The surface of the pilus assembly protein PilZ that this nanobody covers is a patchwork of strands and loops. It offers hydrophobic side chains to pack against and exposed backbone for hydrogen bonds.

The target, from Gammaproteobacteria: MLTKSDNRNYFRMMVNASVKLMINHPEVGRELDGICRDLSASGMSVDVDEPLEMGTLINVRLESANASVPPLDATAKVMRCSQEQEDCYQLGLAFIEMN

The starting nanobody: QVQLVESGGGLVQPGGSLRLSCAASGSTSNLLASGWYRQAPGKQRELVAHILVIGLANYADSVKGRFTISRDNAKNTVYLQMNSLKPEDTAVYYCNEVYLGGGDPDDDDPDDYESWGQGTQVTVSS

Predicted starting complex, target first:
């Protein structure tokens, strides 16, 4: 019997914008470019062209819509990585903190 | 912790305009998004517009071209400019702000990282 699943205001927003990923651990300093597909309070979904290992710590930077607005800059952990097709991987990132 | 106070609602004729304001008090350092929702009598609450902290905005199809969401970061205030109002825009409008959560994907309780205002009534009547 389902009783809890239907009512919540789950914030989730389609973004479809470029995002920069900078790996903190285990490989410090390596950068990847990706596309942030959607964003929620707890994390984001990002498409990349190479896989990352589960548990990788990364800084994510999502540039603002215009120059007068600061970017979103946060630390996140890779919680899932699935191959969607050749050279196309979808990452599930969980936010740890805003930088 | 964050309290949201809406203002600007009222009674207006079709074709008229209103500007809603939502002022936030308390710490907004982890703000991710602000938004407006509405609920008409007998209907489910529906999204009107979101704006991310980075300035990206999305709108419900029913309001595109007529409504504009914006945020003044210096005043911690989000606005909804409503033009060309129609009777079907009649509803209680709620301000919402979403804060970056704790990073636990198993915790799906929105009360932990969302704040809501008390609502402001908008009535469009011919």
């Amino acid at each position: 019997m389902l009783t809890k699943s239907d009512n919540r205001n789950y914030f989730r927003m389609m973004v479809n914008a470029s995002v920069k990923l900078m790996i903190n651990h285990p490989e410090v300093g390596r950068e990847l470019d990706g596309i942030c597909r959607d964003l929620s309070a707890s994390g984001m979904s990002v498409d990349v062209d190479e896989p990352l290992e589960m548990g990788t710590l990364i800084n994510v930077r999502l540039e603002s819509a215009n120059a007068s607005v600061p970017p979103l800059d946060a630390t996140a952990k890779v919680m899932r990585c699935s191959q969607e097709q050749e050279d196309c991987y979808q990452l599930g990132l969980a936010f740890i903190e805003m930088n | 912790q964050v309290q949201l106070v809406e203002s600007g609602g009222g009674l207006v004729q079709p074709g008229g305009s209103l500007r809603l304001s939502c002022a936030a008090s308390g710490s907004t350092s982890n703000l991710l998004a602000s938004g407006w929702y509405r609920q008409a009598p007998g209907k489910q609450r529906e999204l009107v517009a979101h704006i991310l902290v980075i300035g990206l905005a999305n709108y419900a199809d029913s309001v595109k071209g007529r409504f504009t969401i914006s945020r003044d970061n210096a005043k911690n205030t989000v606005y909804l400019q409503m033009n060309s109002l129609k009777p079907e825009d009649t509803a209680v409008y709620y301000c919402n702000e979403v804060y970056l959560g704790g990073g636990d994907p198993d915790d799906d309780d929105p009360d932990d990282y969302e704040s809501w205002g008390q609502g402001t009534q908008v009535t469009v009547s011919s």

Numbering runs sequentially along each chain, not by an antibody scheme. Every structure and every effect on binding here is computed, a prediction of the interface rather than a measurement. Mutations are always in the binder, and each step builds on the running best.

Does L31Y+I54N+G103V damage binding? L31 in CDR1 grazes target M98, and G103 in CDR3 grazes target F95. I54 in CDR2 packs against target L62, S64, P71 and L72, and shares a backbone hydrogen bond with A65.

It doesn't; predicted binding improves, and this becomes the running best. N54 keeps the A65 bond and adds one to the target's E63 backbone, while V103 pairs its backbone with target F95. Y31 still only grazes. The new hydrogen bonds plausibly help, though no mutation can be credited alone.

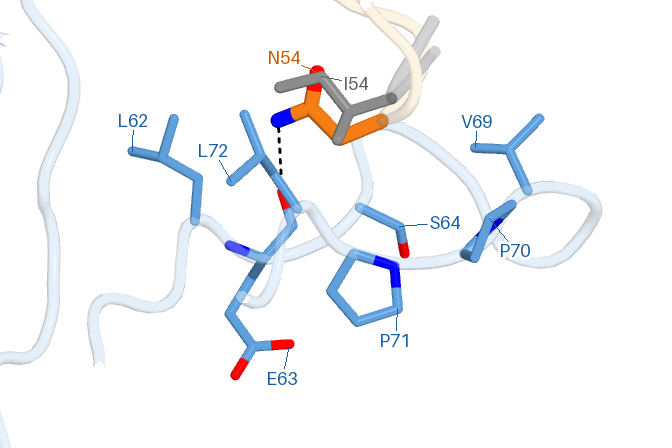
I54N near target L62, E63, S64 and P71, with the old side chain gray, the new one orange and target residues blue. Throughout, dashed lines are the polar contacts of just the one model drawn; the discussion ignores those that don't recur across predictions.

Would L56N+N58R be worth keeping? In CDR2, L56 packs against target M13 and V15, while N58 touches M13 and hydrogen-bonds to the M14 backbone.

No, predicted binding declines sharply, and no reliable bound structure emerges. Bringing polar and charged groups to this greasy stretch may be costly, but there are no contacts to confirm it.

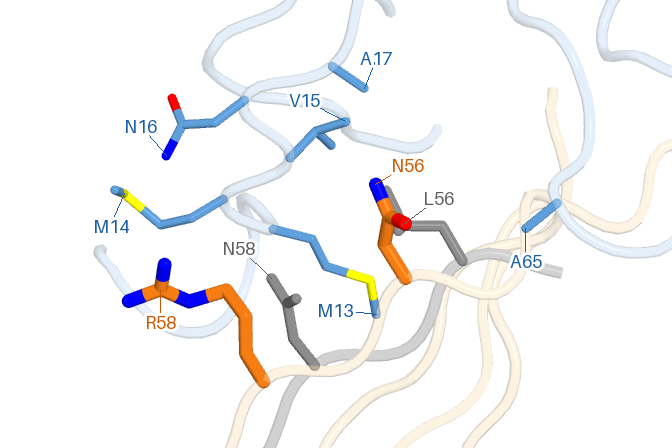
L56N+N58R near target M13, M14 and V15.

Does the binder bind better with V53S+G101R? V53 in CDR2 rests on target L72, and G101 in CDR3 makes a backbone hydrogen bond with target A41.

Yes, better in the prediction, and both mutations carry forward. R101 keeps that bond and packs against target Y10, as arginine often does with aromatic rings, while S53 makes only light contact. The binder shifts: its A33 and H50 leave target F11, A33 moving to M13 and H50 bonding to the M14 backbone. Both the Y10 contact and the new seating may contribute.

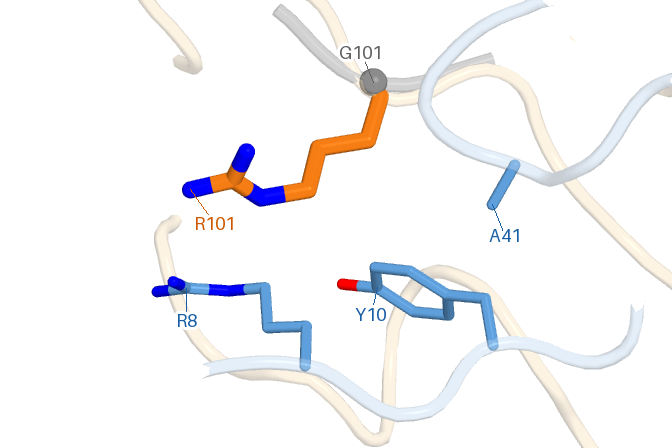
G101R near target R8, Y10 and A41.

Is Y31F+L32F+Y99S an upgrade? Y31 skims target M98, its CDR1 neighbor L32 packs against target L39 and L72, and Y99 in CDR3 skims target A41.

No, a large predicted downgrade. F31 and S99 make no lasting contact, while F32 spreads out to target F11, S40, A41, F95 and M98. The binder slides back toward F11, and its H50 loses the M14 bond. The bulky ring may be prying it out of position.

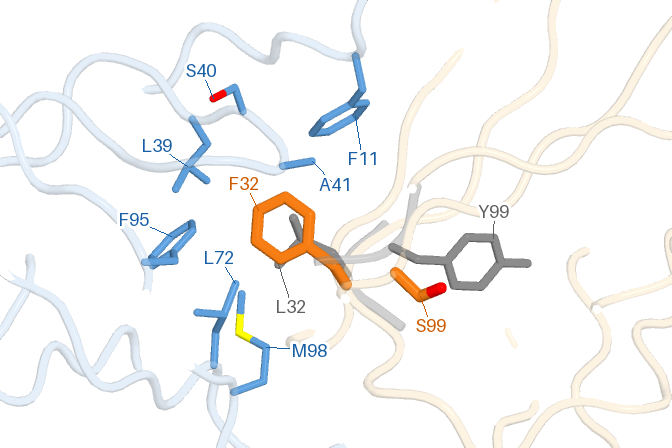
L32F+Y99S near target F11, L39, A41, L72 and F95.

Does binding suffer with L52Y+Y99E+L100M? L52 in CDR2 lies against target V15 and L72, Y99 brushes target A41, and L100 in CDR3 covers target F95, E97 and M98.

It does; modelled binding suffers badly. M100 and E99 keep the old contacts, but Y52 moves to target M13 and L39 and bonds to the M14 backbone. The pose shifts, with binder H50 losing M14 and R101 losing Y10. Tyrosine may be too large here, displacing its neighbors.

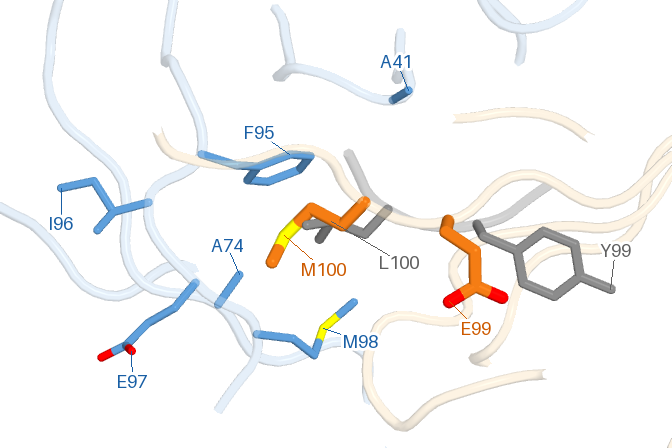
L100M+Y99E near target A41, F95, E97 and M98.

Would L32M+Y113D earn a place? L32 sits against target L39 and L72, and Y113 in CDR3 against target Y10.

No, computed binding falls steeply. M32 extends to target F95 and M98, and D113 hydrogen-bonds to Y10, but binder N54 loses target L72 and N58 loses its M14 bond. Local gains seem to come at the expense of CDR2.

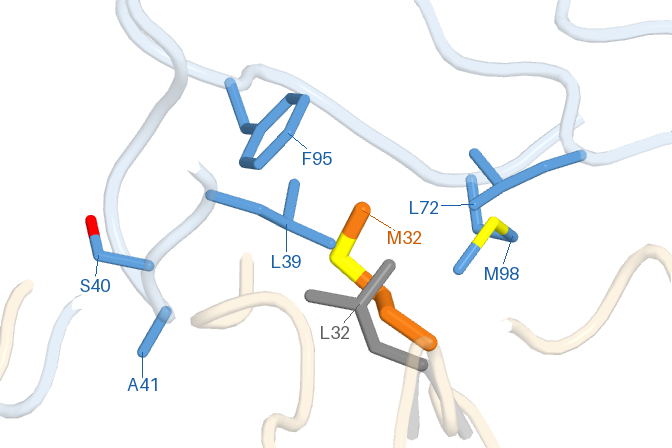
L32M near target L39, L72, F95 and M98.

Is the target held better with L52A+E114D? L52 contacts target V15 and L72, while E114 in CDR3 packs against target Y10 and hydrogen-bonds to the F11 backbone.

No, far worse by prediction, with no dependable pose. Both side chains get shorter, so alanine may leave a hydrophobic gap and aspartate may fall short of the backbone.

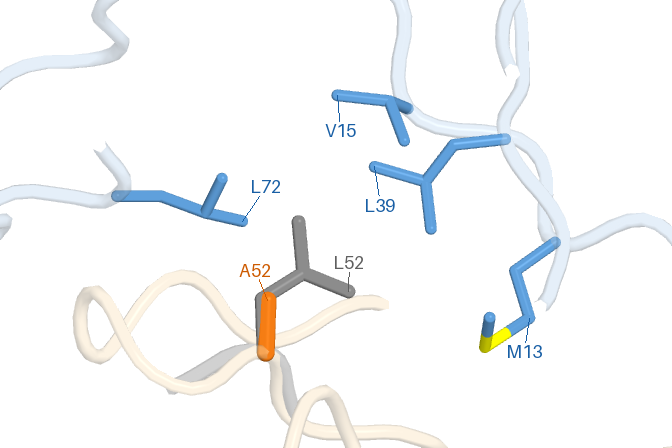
L52A near target V15, L39 and L72, with the variant laid onto the earlier design's pose.

Does Y31L+R101W count as an upgrade? Y31 has only a glancing contact with target M98, while R101 lies on target Y10 and bonds to A41 through its backbone.

No, it is predicted to be a major downgrade. L31 touches as lightly as before. W101 keeps the backbone bond but loses Y10, and binder E114 stops packing there too. A rigid ring may be unable to follow arginine's flexible path to the tyrosine.

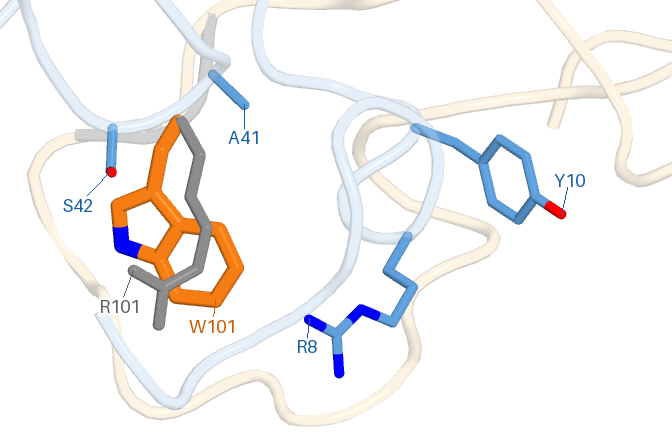
R101W near target R8, Y10, A41 and S42.

Does Y31L+S53V+N54I, which restores the starting residues at these positions, harm binding? Y31 brushes target M98, and S53 brushes target V69, P70 and L72. N54 bonds to the target backbone at E63 and A65 and packs against P71 and L72.

It does; expected binding drops sharply. I54 regains target L62 and S64 but cannot make the E63 bond, and V53 only skims V69. Binder A33 and H50 return to target F11. The polar pair probably supports the seating on M13 and M14, although position 31 changes too.

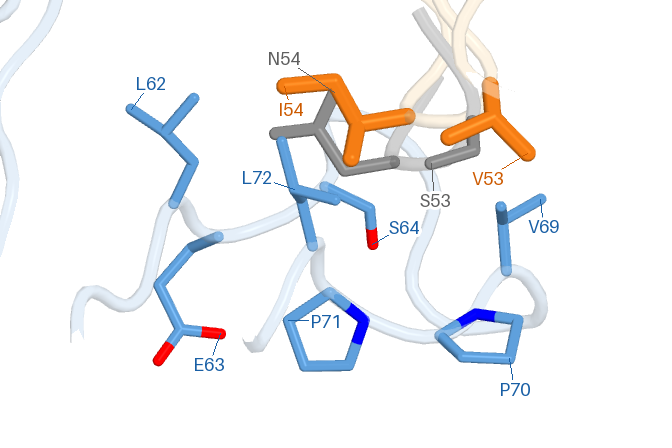
N54I+S53V near target L62, E63, S64, V69 and P71.

Is L100P+D108N worth adopting? L100 spans target F95, E97 and M98, while D108 in CDR3 has no lasting contact with the target.

No, predicted binding declines, so the running best stands. P100 retains only M98, and N108 just brushes target Y10. Proline's short ring probably covers too little of this strand and may constrain the loop.

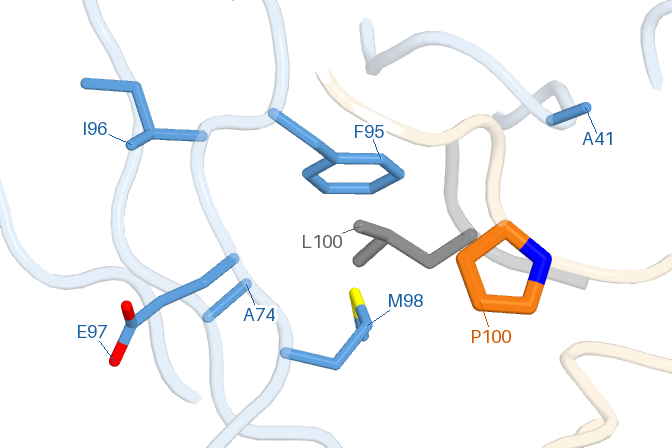
L100P near target F95, E97 and M98.

Does the binder do better with V103L+D112K? V103 pairs its backbone with target F95 and packs against I96, while D112 in CDR3 makes no consistent contact.

Yes, it is predicted to bind better and becomes the running best. L103 keeps the backbone pairing and now packs against target K77 and A94, a reach that probably comes from leucine's extra length. K112 stays out of contact, but it could help by offsetting the loop's many aspartates.

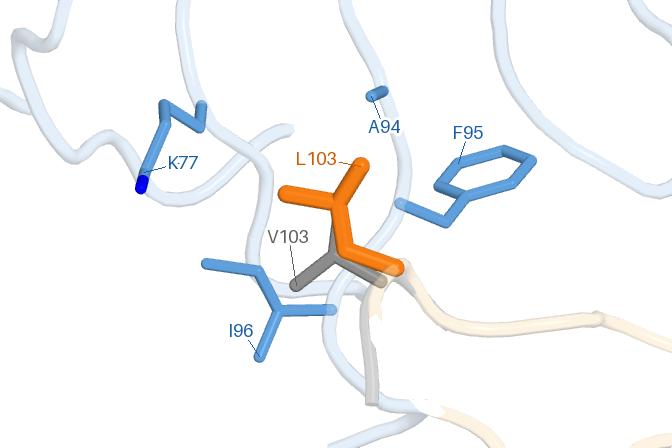
V103L near target K77, A94, F95 and I96.

Is Y99R+L100F a step up? Y99 lightly touches target A41, and L100 rests on target F95, E97 and M98.

No, a big step down in the model. R99 remains peripheral, and F100 adds target A74. However, binder L32 loses target L72 and M98, and A33 slips from M13 to F11. The larger ring may crowd CDR1, which shares M98 with it.

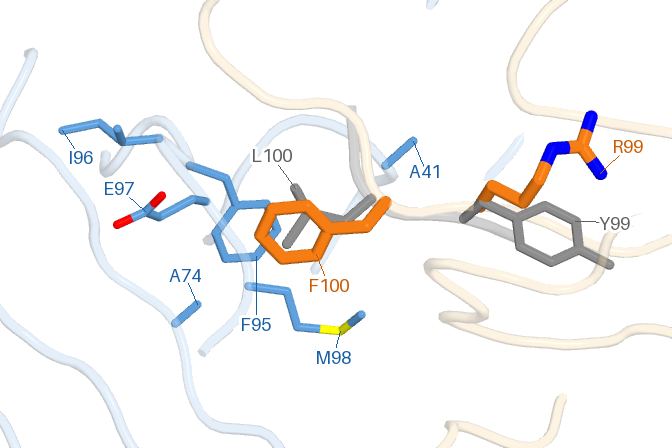
L100F+Y99R near target A41, A74, F95 and M98.

Does L56P+Y99R+R101L weaken binding? L56 now only skims target A17 and A65, and Y99 skims target A41. R101 both packs against and hydrogen-bonds to target Y10, besides its A41 backbone bond.

It does, and the predicted loss is large. P56 and R99 make faint contacts, while L101 loses Y10 and the A41 bond. Binder H50 also gives up its M14 bond. As with tryptophan, a hydrophobic replacement seems unable to do arginine's job, though the other mutations may share the blame.

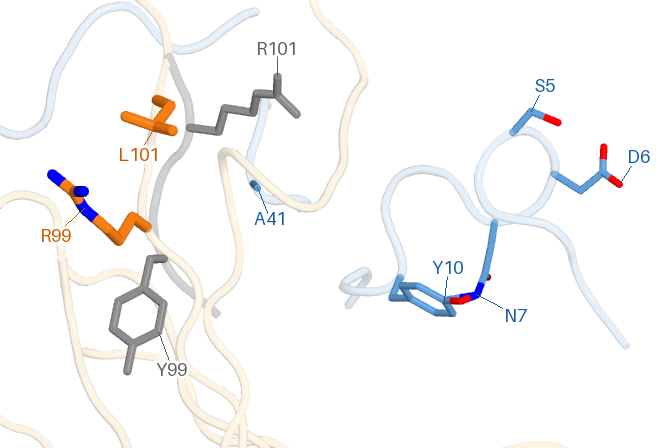
R101L+Y99R near target N7, Y10 and A41.

Should L32V+G102F+L103F be kept? L32 now packs against target A41, L72 and M98, and G102 in CDR3 grazes target F95 and I96. L103 contacts target K77 and A94 and pairs with the F95 backbone.

No, computed binding declines heavily. V32 touches target L39 and L72 but not A41 or M98. F102 spreads along target F95 to M98, while F103 loses the backbone pairing and its packing. Adjacent rings probably prevent the loop from lying against the strand.

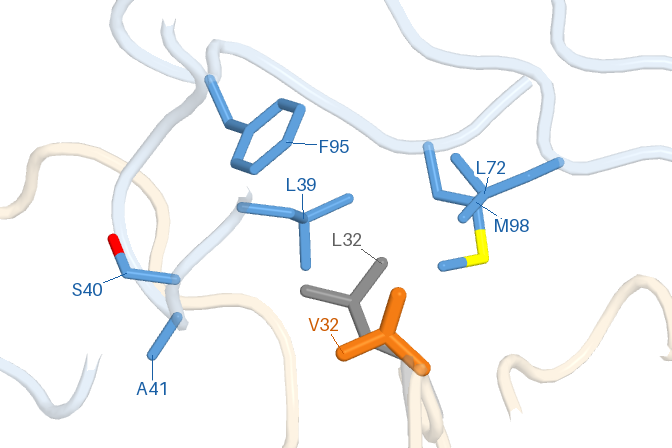
L32V near target L39, A41, L72 and M98.

Is binding stronger with N30F+L100E+P110Y? N30 in CDR1 brushes target M98, L100 covers target F95, E97 and M98, and P110 in CDR3 hydrogen-bonds through its backbone to target Y10.

No, it is predicted to be far weaker, and the complex cannot be placed with confidence. One plausible cause is that glutamate brings a negative charge to a largely hydrophobic patch beside the acidic E97.

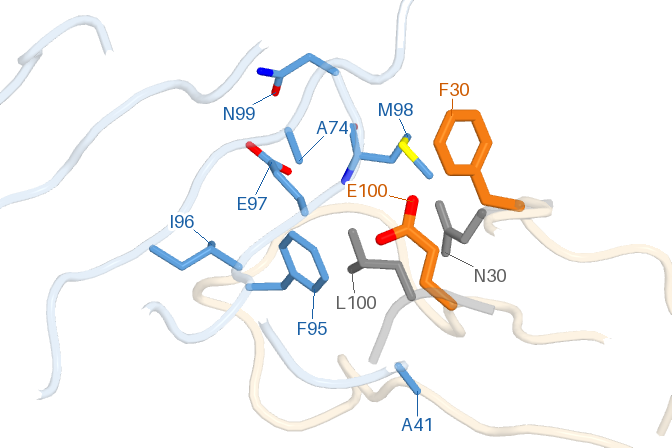
L100E+N30F near target F95, E97 and M98, with the variant laid onto the earlier design's pose.

Would N54R+N58V be an upgrade? N54 bonds to the target backbone at E63 and A65 and rests on P71 and L72, while N58 now only grazes target M14.

No, a severe predicted downgrade, with no trustworthy pose. Arginine may be too long for the niche that asparagine fits, but without contacts this remains a guess.

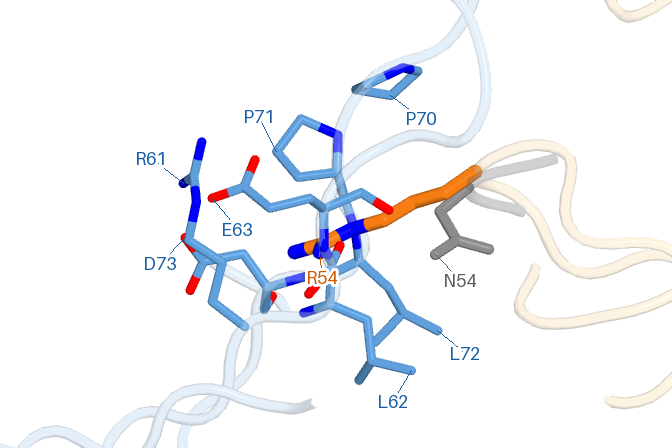
N54R near target E63, P71 and L72, with the variant laid onto the earlier design's pose.

Does S53L+G102I hurt binding? S53 lightly touches target V69, P70 and L72, and G102 lightly touches target F95 and I96.

It does; modelled binding suffers. L53 packs against target L72 and M98, and I102 against I96. The pose shifts, with binder L32 losing those same L72 and M98 contacts and A33 returning to target F11. The larger side chain at 53 appears to compete with L32 for space.

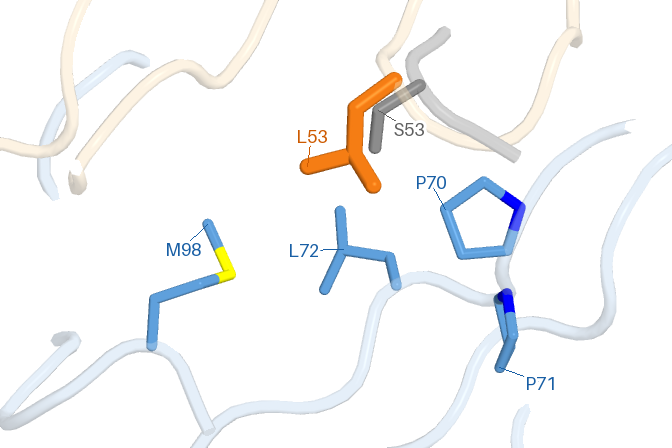
S53L near target P70, P71, L72 and M98.

The best design overall is the one reached with V103L+D112K. It carries L31Y+V53S+I54N+G101R+G103L+D112K relative to the start, has a confidently modelled interface, and is predicted to bind far better.

Its sequence: QVQLVESGGGLVQPGGSLRLSCAASGSTSNYLASGWYRQAPGKQRELVAHILSNGLANYADSVKGRFTISRDNAKNTVYLQMNSLKPEDTAVYYCNEVYLRGLDPDDDDPDKYESWGQGTQVTVSS

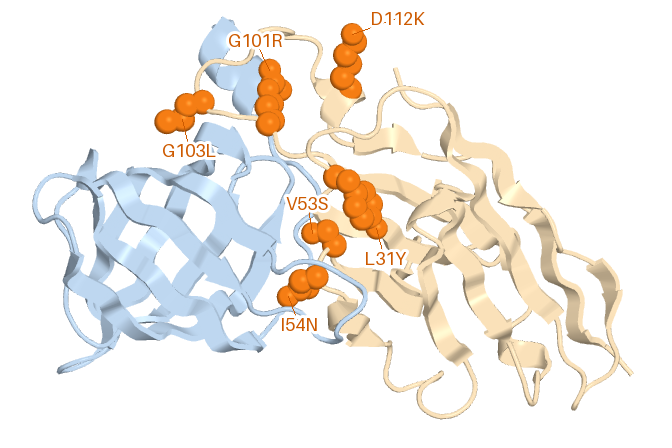
The whole final complex, with the target pale blue, the binder pale orange and side chains that differ from the start as orange spheres.

What does this target want from a binder? With the caution that mutations always came in groups, the predictions favor hydrogen bonds to its exposed backbone, flanked by medium-sized hydrophobic side chains. Binder N54 bonds to target E63 and A65, H50 to M14, R101 to A41, L103 to F95 and E114 to F11. Leucine suits binder position 32 against target L72 and M98, 52 against V15, 100 against F95 and M98, and 103 against K77 and A94. Target Y10 is best served by the long, polar R101, together with binder P110, Y113 and E114.

The predictions also favor keeping binder positions 53 and 102 small. They disfavor aromatic rings in place of those leucines, shorter side chains at 32 and 52, proline or an acid at 100, and hydrophobic replacements at 54 or 101. Extra contacts are a poor bargain when they pull binder A33 and H50 away from target M13 and M14.